# Mutating a nanobody against a Helicobacter pylori regulator

The target was a winged helix family transcriptional regulator from Helicobacter pylori, possibly a single domain of the protein.

Target sequence: MNVKGKKEILAPKTAQLLEYFLEHKGQIISSQALENNLWEQAIDDSTLRTYIKVLRKLLGKDCIETHKGVGYRFNPL

Starting nanobody: QVQLQESGGGLVQPGGSLRLSCAASGLTSGYSIMSWYRQAPGKERELVATTFEKDNTTQYADSVKGRFTISRDNAKNTVSLQMNSLKPEDTAVYYCNLLGKDSPSILFYWGQGTQVTVSS

The site combined a strand (target K7 to I9), helical residues (A15, E19, L22, L58) and loops (including K25, D62 and P76). The nanobody's CDR3 lay along the strand, while CDR2 reached the loops. Numbering is sequential along each chain and follows no antibody scheme.

Every structure and outcome was computed by a prediction model, and nothing was measured in a laboratory. Each design mutated the nanobody and was compared with the baseline, the best design up to that point.

## L99->I

With L99->I in CDR3, predicted binding was unaffected. Leucine only grazed target L18 and L59, and its isomer did the same. The baseline was kept.

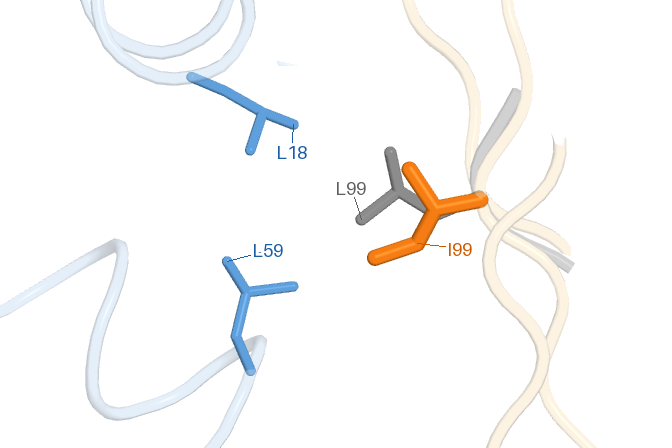
L99->I beside target L18 and L59, with the old side chain in gray, the new one in orange and target residues in blue. Throughout, dashed lines are the polar contacts of just the one model drawn; a bond that most other predictions lack is treated as absent in the text.

## I106->V

I106->V seemed to help predicted binding and became the baseline. This CDR3 residue kept its backbone hydrogen bond with target L10 and its packing against L10 and A15, but stopped packing against E19. Binder F52 also gained contact with target L59. The smaller side chain may have let the nanobody seat more closely.

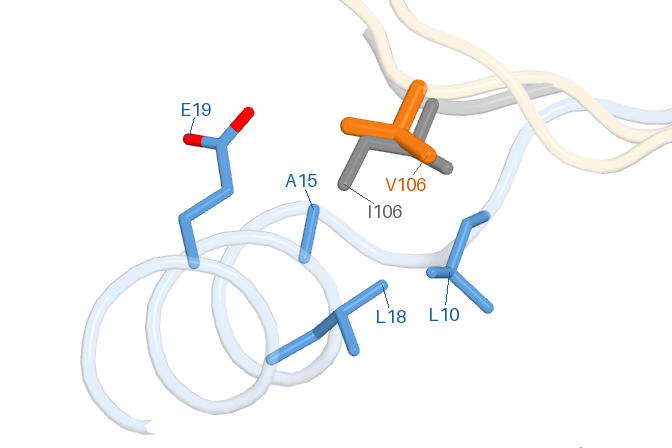
I106->V with target L10, A15, L18 and E19.

## K101->R

By the model's reckoning, the K101->R variant was a stronger binder, and it was carried forward. In CDR3, lysine had both rested against target E19 and formed a salt bridge with it. Arginine kept only the bridge, but its flat guanidinium group may have paired better with the carboxylate.

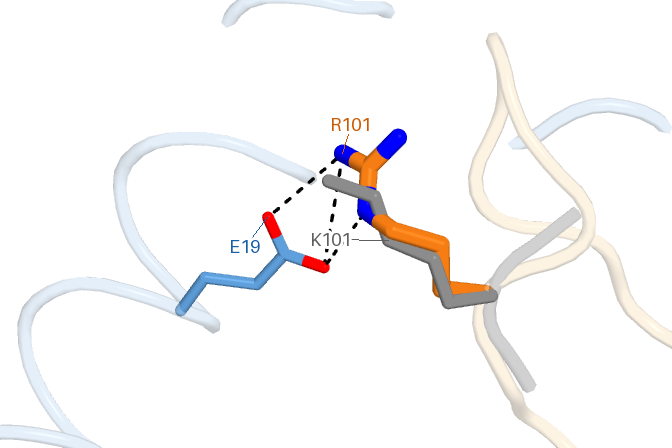
K101->R with target E19.

## Y31->R and F108->G

With Y31->R and F108->G in place, the nanobody was predicted to fall far short of the baseline, and no reliable complex emerged. Y31 in CDR1 had hydrogen-bonded to target E19 and lain against E19 and L22. F108 in CDR3 had paired its backbone with target E8 and covered E8, L10 and L58. Both aromatic rings went at once, so the loss could not be assigned to either.

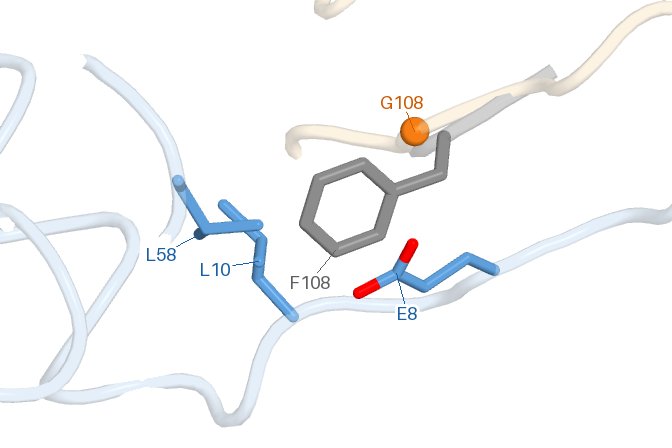
F108->G with target E8, L10 and L58.

## T50->R

Predicted binding suffered with T50->R in CDR2. Arginine retained threonine's hydrogen bond to the backbone of target L59 and added packing there, while binder T57 and L107 gained contacts with target K25 and K7, respectively. However, binder I33 and L47 came away from target L59, and binder Q59 stopped packing against target D62. The long side chain probably crowded out its neighbors.

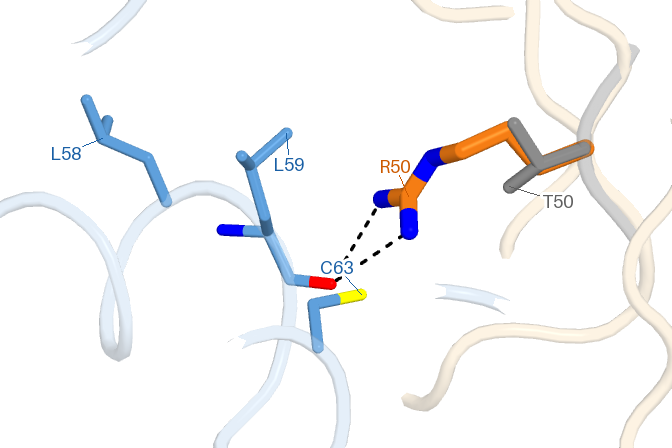
T50->R with target L58, L59 and C63, the old binder overlaid on the new pose.

## D55->S

D55->S seemed neutral for predicted binding and was not adopted. Serine made no lasting target contact, giving up this CDR2 position's salt bridge to K25, and binder Q112 left target K4. The bridge apparently contributed little, as is common where water competes for charged groups.

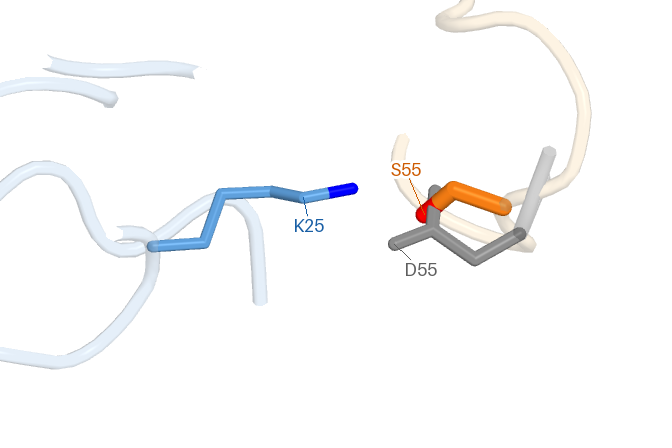
D55->S with target K25.

## Y31->N

The model rated the Y31->N variant a weaker binder than the baseline, and docked it differently. Tyrosine had hydrogen-bonded to target E19 and packed against E19 and L22, whereas asparagine held no persistent contact. It was probably too short to do either job.

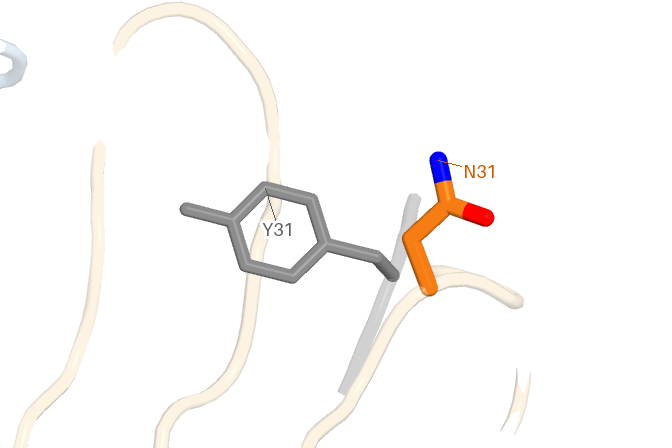
Y31->N, with the old binder overlaid on the new pose and no target residue near enough to draw.

## F52->H and L99->R

Carrying F52->H and L99->R, the nanobody was expected to bind far worse than the baseline, and the model could not place it with confidence. F52 in CDR2 had covered target L59, F74 and P76, and L99 now rested against target L18. Both mutations put polar groups against nonpolar surface, so either or both could have been responsible.

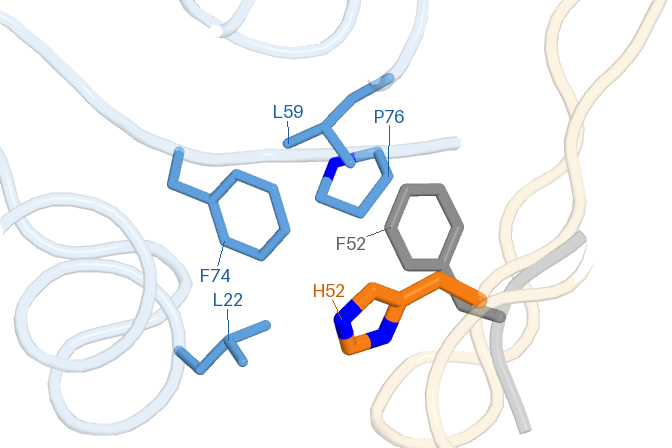
F52->H with target L22, L59, F74 and P76, the variant overlaid on the earlier design's pose.

## V106->Y

With V106->Y, predicted binding suffered severely, leaving no dependable pose. Valine had fitted against target L10 and A15 while its backbone bonded to L10. Together with the earlier gain from shortening isoleucine, this suggested a space too tight for a ring.

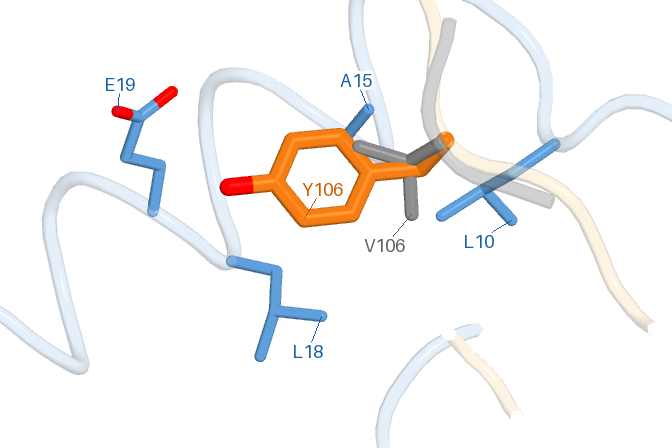
V106->Y with target L10, A15, L18 and E19.

## F108->M

F108->M appeared to help predicted binding and became the baseline. Methionine preserved the backbone hydrogen bond with target E8 and the packing against L58, but lost phenylalanine's packing against E8 and L10. The contacts did not explain the gain, although a flexible nonpolar chain may have fitted with less strain.

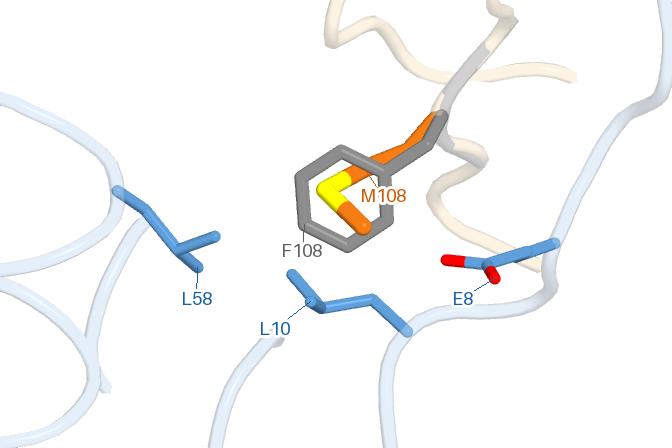
F108->M with target E8, L10 and L58.

## T50->E

By the model's reckoning, the T50->E variant was a far weaker binder, with no credible docking. Threonine had rested against target L59 and hydrogen-bonded to its backbone. Glutamate is longer, cannot normally donate a hydrogen bond and is costly to bury beside a leucine, any of which may have mattered.

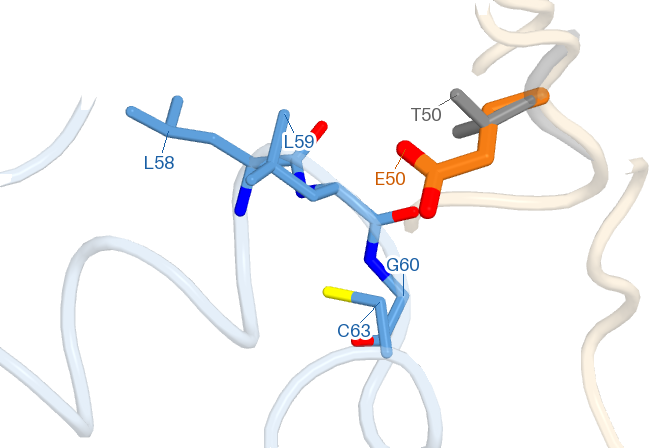
T50->E with target L58, L59, G60 and C63, the variant overlaid on the earlier design's pose.

## Y31->M

With Y31->M in place, the nanobody was predicted to underperform the baseline. Methionine still reached target L22 but lost both the hydrogen bond and the packing with E19. Binder I33 replaced L99 against target L18. Nonpolar contact alone therefore seemed insufficient at position 31.

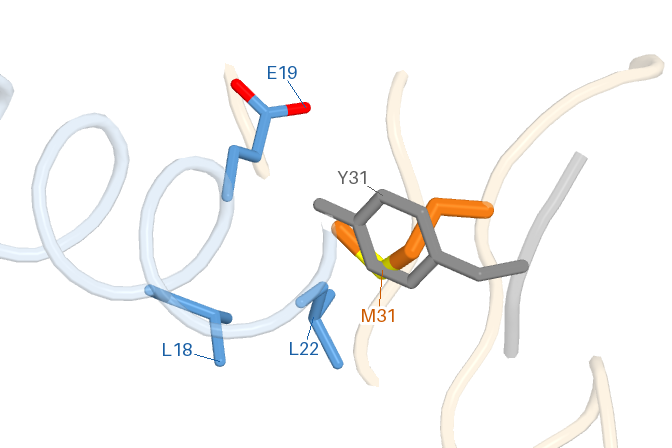
Y31->M with target L18, E19 and L22.

## L99->I and L107->V

Predicted binding improved with L99->I and L107->V, and both were carried forward. Position 99 went from packing against target L18 to brushing L18, L58 and L59. Position 107, also in CDR3, switched from target I9 to K7, and binder M108 gained packing against target E8.

Valine's branched side chain favors an extended backbone, which may have suited pairing with the target strand. L99->I alone had been neutral, hinting that L107->V mattered more, but that comparison used an earlier baseline.

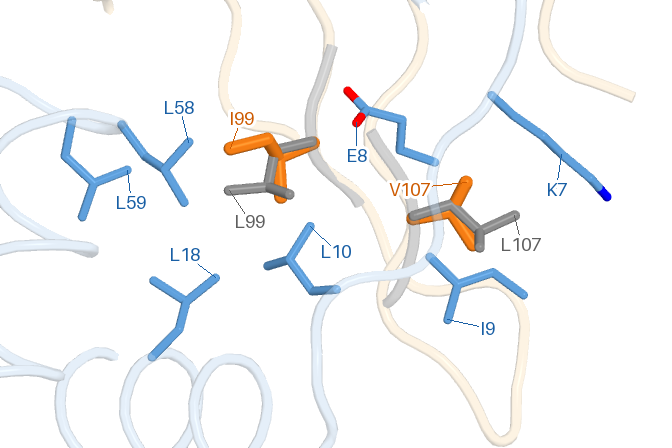
L107->V and L99->I with target K7 to L10, L18, L58 and L59.

## V106->K

V106->K seemed to hurt predicted binding badly, and no trustworthy complex was obtained. In this baseline, valine lay against target L10, A15 and E19 and kept its backbone bond to L10. Lysine might in principle have paired with E19, but a long, charged chain apparently did not suit the small, largely nonpolar space.

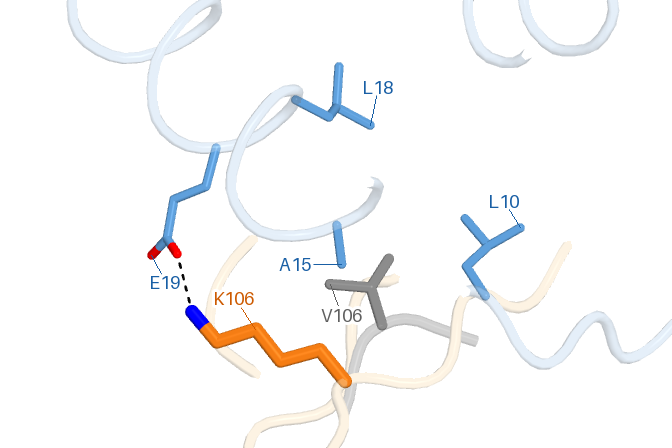
V106->K with target L10, A15, L18 and E19.

## F52->Y and T57->R

The model judged the variant with F52->Y and T57->R, both in CDR2, a weaker binder. Tyrosine stayed against target F74 and P76 but traded packing on L59 for a hydrogen bond to its backbone, while binder T50 lost its own bond to that backbone. Arginine kept threonine's contact with target P76 but not L77. The new hydroxyl may have competed with T50, though neither mutation was tested alone.

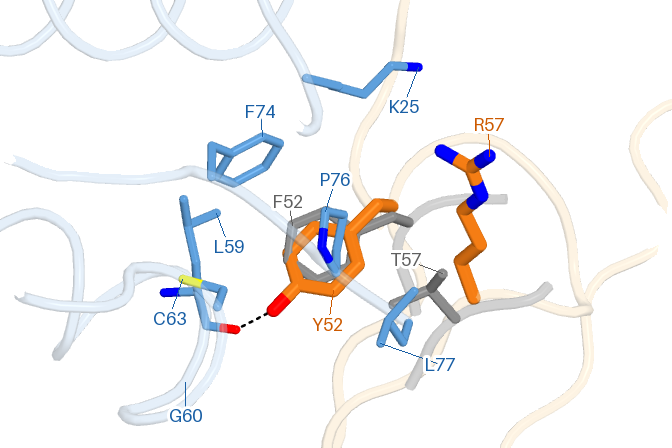
F52->Y and T57->R with target residues including K25, L59, F74, P76 and L77.

## T57->G and Y109->S

With T57->G and Y109->S in place, the nanobody was predicted to outbind the baseline, and it took over that role. Threonine had packed against target P76 and L77, and the CDR3 tyrosine against K7. Glycine only skimmed the former pair, and serine only skimmed target K6 and K7.

Meanwhile, binder T58 and Q59 formed hydrogen bonds to the backbone of target P76, and M108 gained packing against target L10, although W110 left target V3. Smaller side chains may have allowed the chains to approach more closely, but the mutations' separate effects were unknown.

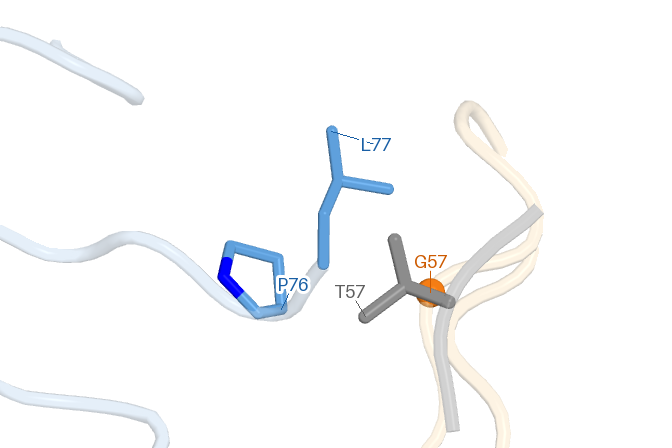
T57->G with target P76 and L77.

## T50->S and D55->I

Predicted binding suffered with T50->S and D55->I. Serine lost threonine's hydrogen bond and packing with target L59, making only glancing contact with L58 and L59. Isoleucine gave up the salt bridge to target K25, but bonded to K25 through its backbone and packed against K25 and F74.

Binder T58 shifted its backbone bond from target P76 to L77, and Q59 lost its bonds to the backbones of target D62 and P76. New polar contacts from binder Q1 and D102 to target K7 did not compensate. CDR2 appeared to have slipped, through either mutation or both.

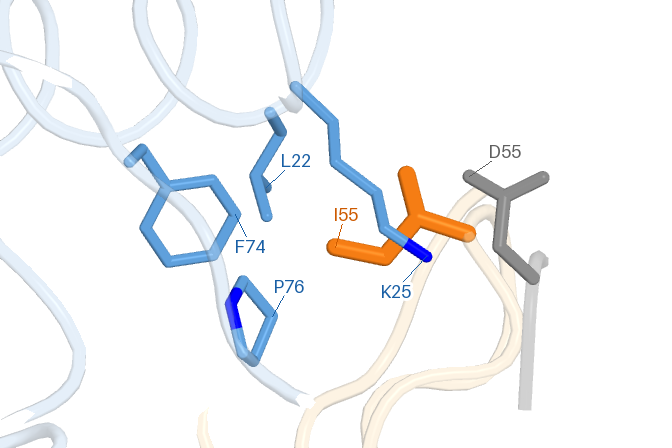
D55->I with target L22, K25, F74 and P76, the old binder overlaid on the new pose.

## S35->I and V106->R

S35->I with V106->R appeared very damaging to predicted binding and gave no convincing pose. S35 in CDR1 had only just reached target L58, while V106 had nestled against target L10 and A15. Arginine's bulk and charge were a plausible cause, given the tyrosine and lysine results, but S35->I could also have contributed.

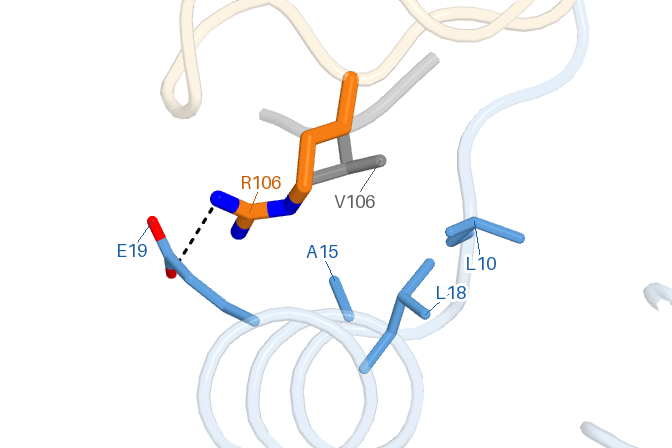
V106->R with target L10, A15, L18 and E19.

## The resulting nanobody

The best design carried T57->G, L99->I, K101->R, I106->V, L107->V, F108->M and Y109->S. It was predicted to bind far better than the starting nanobody, and its interface was modelled with confidence.

Final sequence: QVQLQESGGGLVQPGGSLRLSCAASGLTSGYSIMSWYRQAPGKERELVATTFEKDNGTQYADSVKGRFTISRDNAKNTVSLQMNSLKPEDTAVYYCNLIGRDSPSVVMSWGQGTQVTVSS

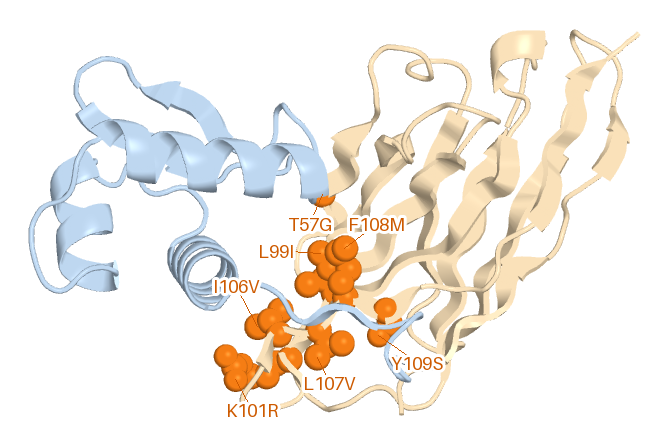
The whole final complex, with the target in pale blue, the binder in pale orange and side chains that differ from the start as orange spheres.

## What this target wants from a binder

The predictions favored an extended segment in which binder positions 106, 108 and 110 paired their backbones with target L10, E8 and K6. Position 106 did best with a small, branched nonpolar side chain, and position 108 with flexible methionine against target L58. Valine at 107 accompanied a further gain.

At the helix bearing target E19 and L22, the model preferred tyrosine at binder position 31, combining packing with a hydrogen bond, and arginine at 101 for the salt bridge to E19.

Around target L59, it favored threonine at binder position 50, with F52 covering target L59, F74 and P76. Glycine at 57 and serine at 109, introduced together, came with backbone bonding to target P76. The salt bridge to target K25 appeared dispensable.

The predictions argued against bulky or charged residues at 106, long charged residues at 50, and replacing Y31. Polar replacements at 52 and 99 were also suspect, though tested only in combination. Overall, close fit and preserved backbone hydrogen bonds were favored over larger side chains.